# Side-chain swaps in a nanobody against a Hymenobacter STAS domain

## The starting design

The target was a STAS domain-containing protein from Hymenobacter, possibly a single domain of it: MTTVFHELLPDSYLIILAPGSDEHSEAALAHRLRCAERSGKPEVWVDCSMLEELSNEAARLLWDSHYQLQEQFARLVLVHVAEPVKKVLLAQHLGPTPRIVPTLLDAARQAPATLRAEARARLLVHH

The starting binder was a 117-residue nanobody: QVQLQESGGGLVQPGGSLRLSCAASGSISGDAYMGWYRQAPGKQRELVAAIFLLGVTIYADSVKGRFTISRDNAKNTVYLQMNSLKPEDTAVYYCTAADSITRQNYWGQGTQVTVSS

Numbering runs sequentially along each chain and follows no antibody scheme. All structures and outcomes were computed predictions, and none was measured.

The binder's CDR2 lay across the target's strand residues Phe5, Glu7, Leu14 and Ile16 and reached the helical Leu104. Its CDR1, CDR2 and framework converged on the target's loop residue Met50, while CDR3 met Glu52 and the stretch from His80 to Glu83.

## CDR3 and the contacts around Met50

Step 1 made the swap D99G in CDR3, where Asp99 had only grazed the target's His80. When it was introduced, the predicted complex was tighter, and this design became the current lead. Gly99 also grazed His80, while the binder's Arg103 settled against that histidine and lost its hydrogen bond to the target's Val81 backbone. Removing a charge or freeing the loop may have helped, but the contacts did not settle why.

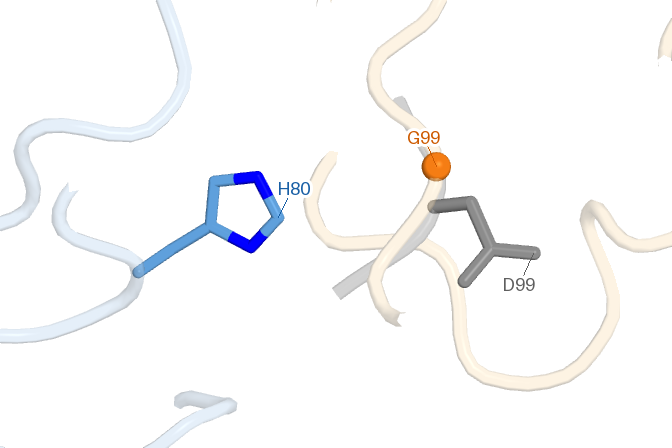
D99G near the target's His80, with the old side chain in gray, the new one in orange and target residues in blue. Here and below, any dashes link polar atoms that lie close in one sampled model; the text follows the consensus of the predictions, so the two can differ.

Step 2 combined Y33V in CDR1 with F52Y in CDR2. Tyr33 had rested on the target's Ser49 and Met50, and Phe52 on its Ile16, Asp47 and Met50. Predicted affinity fell sharply relative to the current lead, and the pair was dropped. The binder could not be placed reliably, so the new contacts were unknown. Either the lost ring at 33 or a hydroxyl in the largely nonpolar site at 52 could have been responsible.

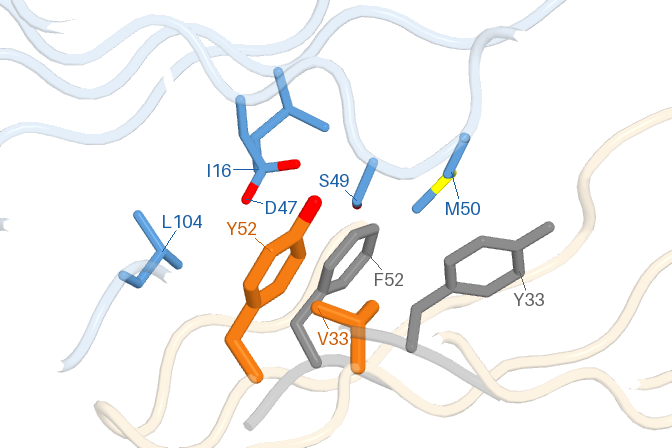
Y33V and F52Y with the target's Ile16, Asp47, Ser49, Met50 and Leu104.

Step 3 introduced A98K in CDR3, where Ala98 had lightly brushed the target's Ser49 and His80. Predicted affinity improved, and the swap was kept. Lys98 formed a salt bridge with the target's Glu52 and lay against His80, probably gaining from both its reach and its positive charge. Elsewhere in the binder, Ile58 engaged the target's Met50, Tyr37 left it, and Ala32 left His80.

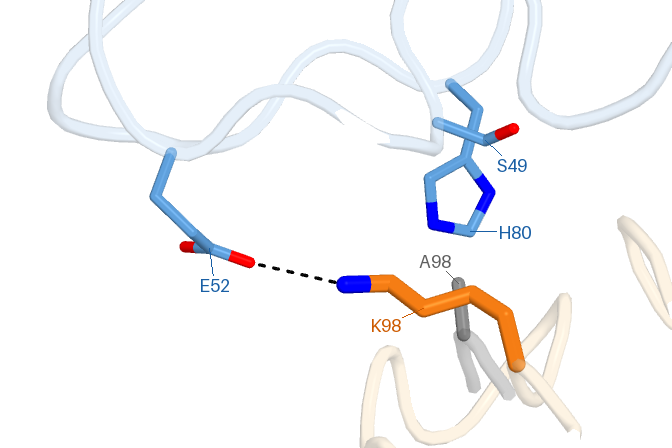
A98K with the target's Ser49, Glu52 and His80.

Step 4 paired Y33I with R103I. Tyr33 had covered the target's Ser49 and Met50, while Arg103 in CDR3 had leaned on His80 and, in this model, again hydrogen-bonded to the Val81 backbone. So edited, the binder was predicted to bind far less strongly, and neither swap was kept. Ile33 only skimmed Ser49 and His80, and Ile103 found no lasting partner, although the binder's Lys98 gained a hydrogen bond to the Ser49 backbone. Isoleucine seemed too short for both sites, but the blame could not be divided.

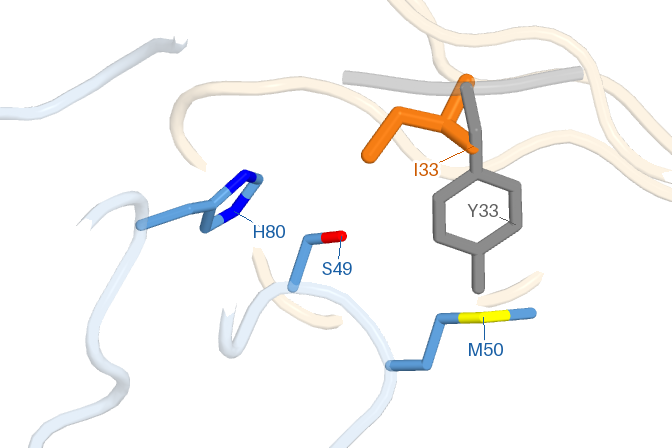
Y33I with the target's Ser49, Met50 and His80.

Step 5 tested S100A in CDR3, where Ser100 had made glancing contact with the target's His80 and Thr103. The modelled complex stayed about as stable, and the current lead stood. Ala100 made the same light contacts, suggesting that the hydroxyl contributed little.

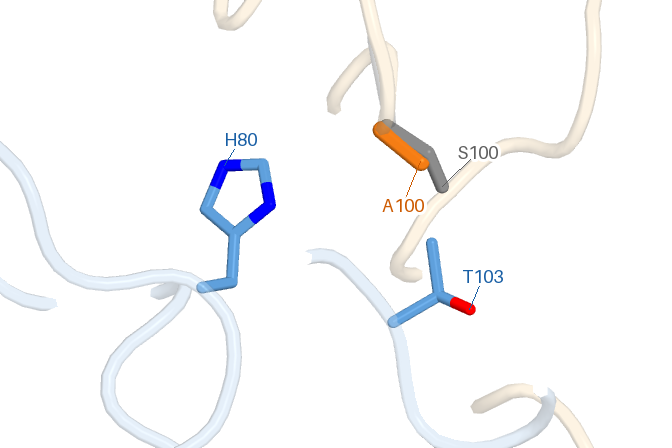
S100A with the target's His80 and Thr103.

Step 6 combined S100A with R103Y, replacing the serine beside the target's His80 and Thr103 and the arginine that met His80 and Val81. With both included, the binder was expected to outbind the current lead, and both were carried forward. Ala100 remained peripheral, but Tyr103 spread across the target's His80, Val81 and Ala82. The binder's Ala32 regained His80, its Lys98 hydrogen-bonded to the Ser49 backbone, and its Leu53 lost Leu104. Since S100A alone had been neutral, the gain probably came from the flat ring covering this loop.

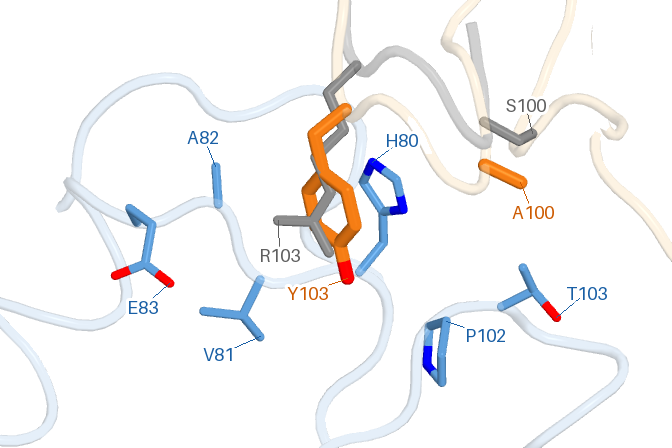
R103Y and S100A with the target's His80, Val81, Ala82, Glu83, Pro102 and Thr103.

## The edges of CDR3 and CDR1

Step 7 made N105S in CDR3, where Asn105 had hydrogen-bonded to the target's Glu52. When it was introduced, the predicted complex was essentially no different, and Asn105 was retained. Ser105 hardly reached Glu52, and the binder's Lys98 lost its bond to the Ser49 backbone. Neither hydrogen bond appeared essential, perhaps because Lys98 still paired with Glu52.

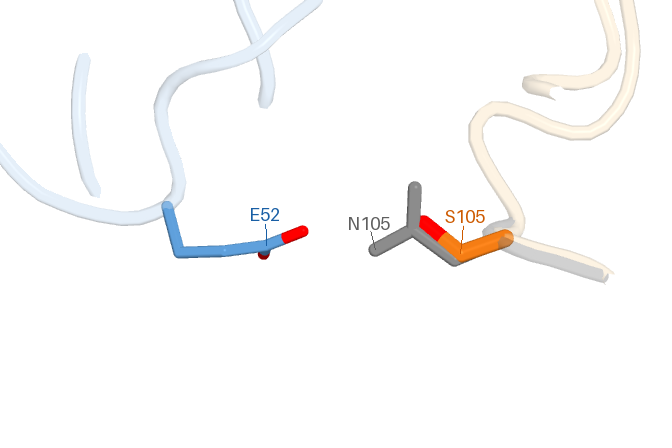
N105S with the target's Glu52.

Step 8 introduced G30N in CDR1, where Gly30 had no consistent contact with the target. Predicted affinity was maintained, and the swap was not adopted. Asn30 likewise found no partner, which probably explained the lack of effect.

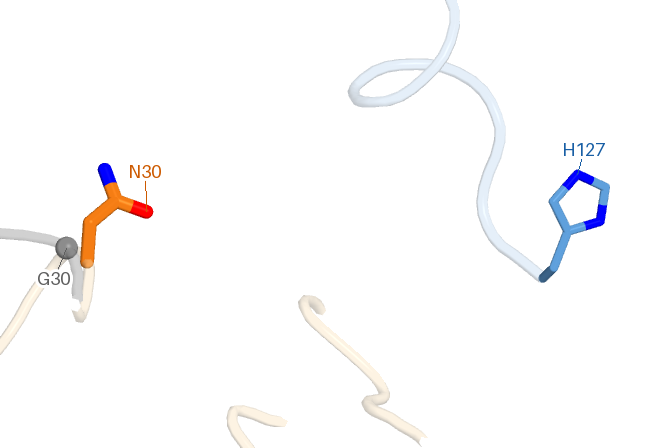
G30N with the target's His127.

## CDR2 and the neighbouring CDR1

Step 9 paired L54F with V56S in CDR2. Leu54 had sat against the target's Trp45 and Leu104, and Val56 against its Glu7 and Leu14. Predicted affinity was greatly reduced, and the current lead stood. Phe54 kept the leucine's partners and added the helical Leu105 and Ala108, while Ser56 hydrogen-bonded to Glu7 but left Leu14. Lost nonpolar contact at 56 was a plausible cause, though this step alone could not separate the swaps.

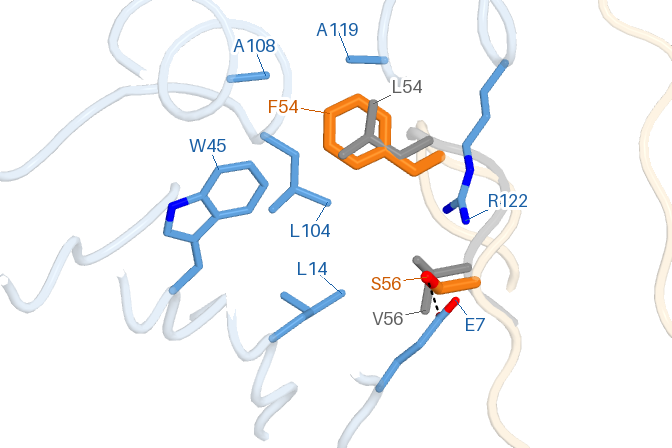
L54F and V56S with target residues including Glu7, Leu14, Trp45, Leu104 and Ala108.

Step 10 tried G30S at the CDR1 glycine that had stayed clear of the target. The edited binder was predicted to bind about as strongly, and Gly30 remained. Like asparagine, serine made no persistent contact, consistent with a position outside the interface.

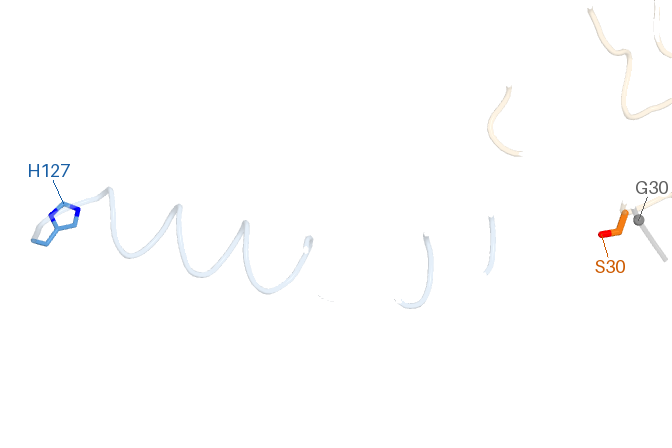
G30S with the target's His127.

Step 11 combined I28L in CDR1 with V56I. Ile28 had no regular partner, whereas Val56 had touched the target's Glu7 and Leu14. The modelled complex held about as well as before, and neither swap was adopted. Leu28 stayed unengaged, and Ile56 kept Leu14 while exchanging Glu7 for the target's Leu9. Either branched nonpolar residue apparently served at 56.

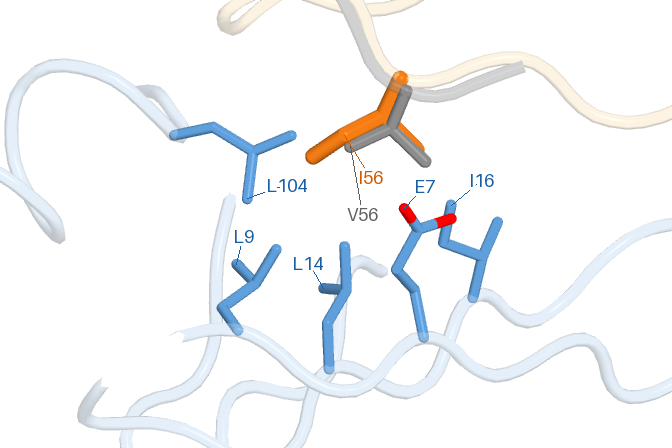
V56I with the target's Glu7, Leu9, Leu14, Ile16 and Leu104.

Step 12 tested L54F alone, replacing the leucine against the target's Trp45 and Leu104. With it included, the binder was expected to track the current lead closely, and Leu54 was retained. Phe54 again added Leu105 and Ala108, and the binder's Leu53 moved from the target's Thr103 to Leu104. The extra contact brought no evident benefit, but its tolerance implicated V56S in the loss at step 9.

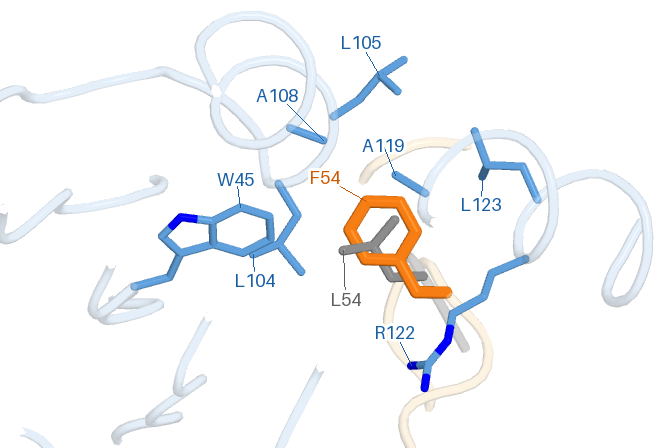
L54F with target residues including Trp45, Leu104, Leu105 and Ala108.

## The Met50, Leu104 and His80 patches

Step 13 paired Y33F with A100S. Tyr33 had lain over the target's Ser49 and Met50, and Ala100 had brushed its His80 and Thr103. When both were introduced, the predicted complex was about as tight, and the current lead was unchanged. Each new residue reproduced the old contacts. The ring at 33 therefore seemed to matter more than its hydroxyl, consistent with the losses in the pairs containing Val33 or Ile33.

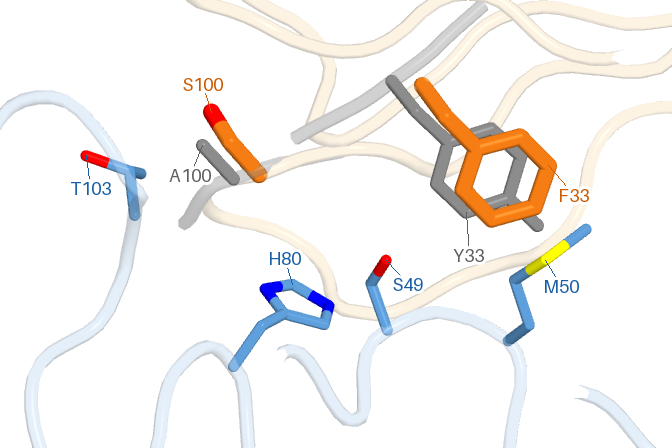
Y33F and A100S with the target's Ser49, Met50, His80 and Thr103.

Step 14 made L54D, at the leucine adjoining the target's Trp45 and Leu104. Predicted affinity decreased steeply, and the swap was discarded. Asp54 kept Leu104 but lost Trp45, and the binder's Val56 lost the target's Glu7. A carboxylate was probably costly to bury in a hydrophobic patch that had accepted leucine and phenylalanine.

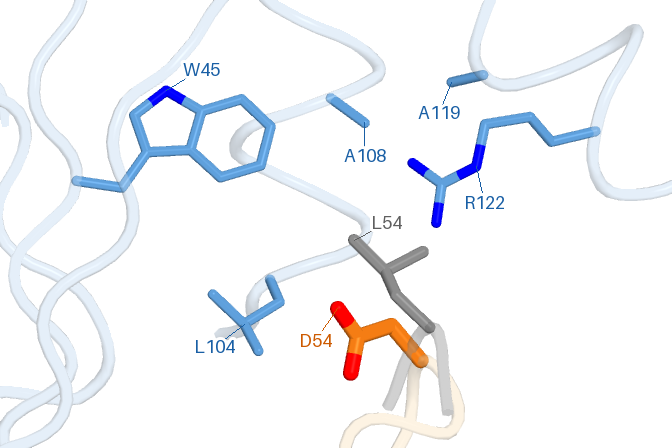
L54D with the target's Trp45, Leu104, Ala108, Ala119 and Arg122.

Step 15 introduced Y103F, where Tyr103 had covered the target's His80, Val81 and Ala82. Predicted affinity was essentially unchanged, and Tyr103 stayed. Phe103 covered the same residues, suggesting that the ring supplied the benefit.

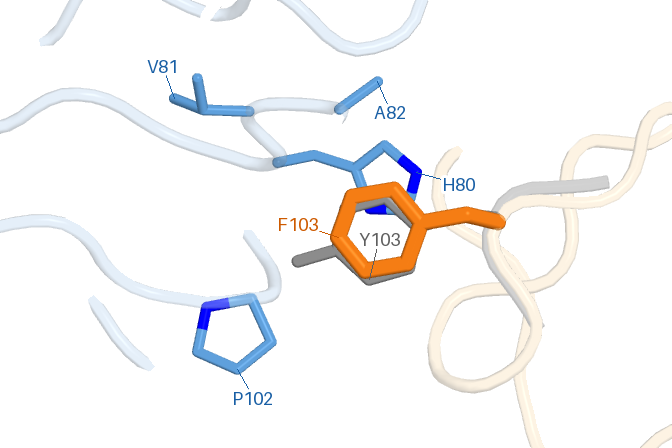
Y103F with the target's His80, Val81, Ala82 and Pro102.

## The interface as a whole

The best design came from step 6 and carried A98K, D99G, S100A and R103Y, all in CDR3. Its interface was modelled with confidence, and it was predicted to bind far more strongly than the starting design.

Final sequence: QVQLQESGGGLVQPGGSLRLSCAASGSISGDAYMGWYRQAPGKQRELVAAIFLLGVTIYADSVKGRFTISRDNAKNTVYLQMNSLKPEDTAVYYCTAKGAITYQNYWGQGTQVTVSS

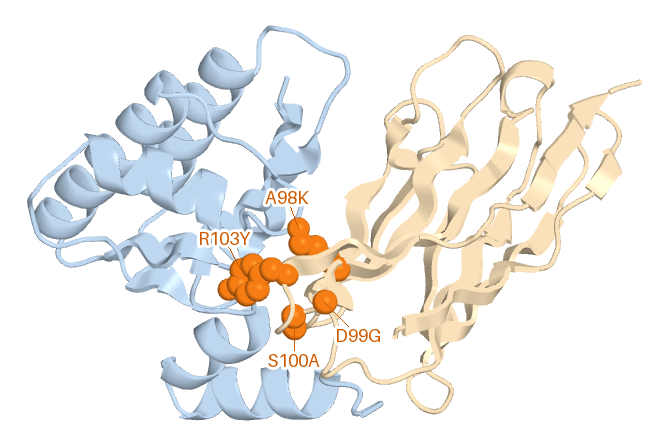
The final complex, with the target in pale blue, the binder in pale orange and side chains that differ from the start as orange spheres.

On the CDR3 side, the predictions favoured lysine at binder position 98 to pair with the target's Glu52, glycine over aspartate at 99, and an aromatic ring at 103 over the target's His80 to Ala82. Around the target's Met50, they favoured keeping an aromatic residue at 33 along with Phe52, although these were changed only in paired swaps. Leu47 and Ile58 of the binder also lined this patch but were never varied.

In CDR2, the predictions favoured leucine or phenylalanine at 54 against the target's Trp45 and Leu104, and valine or isoleucine at 56 against its Leu14. Binder positions 28, 30, 100 and 105 tolerated the modest changes tried. The predictions argued against aspartate at 54, probably serine at 56, and the pairs that replaced rings or long side chains with shorter branched ones at 33 and 103.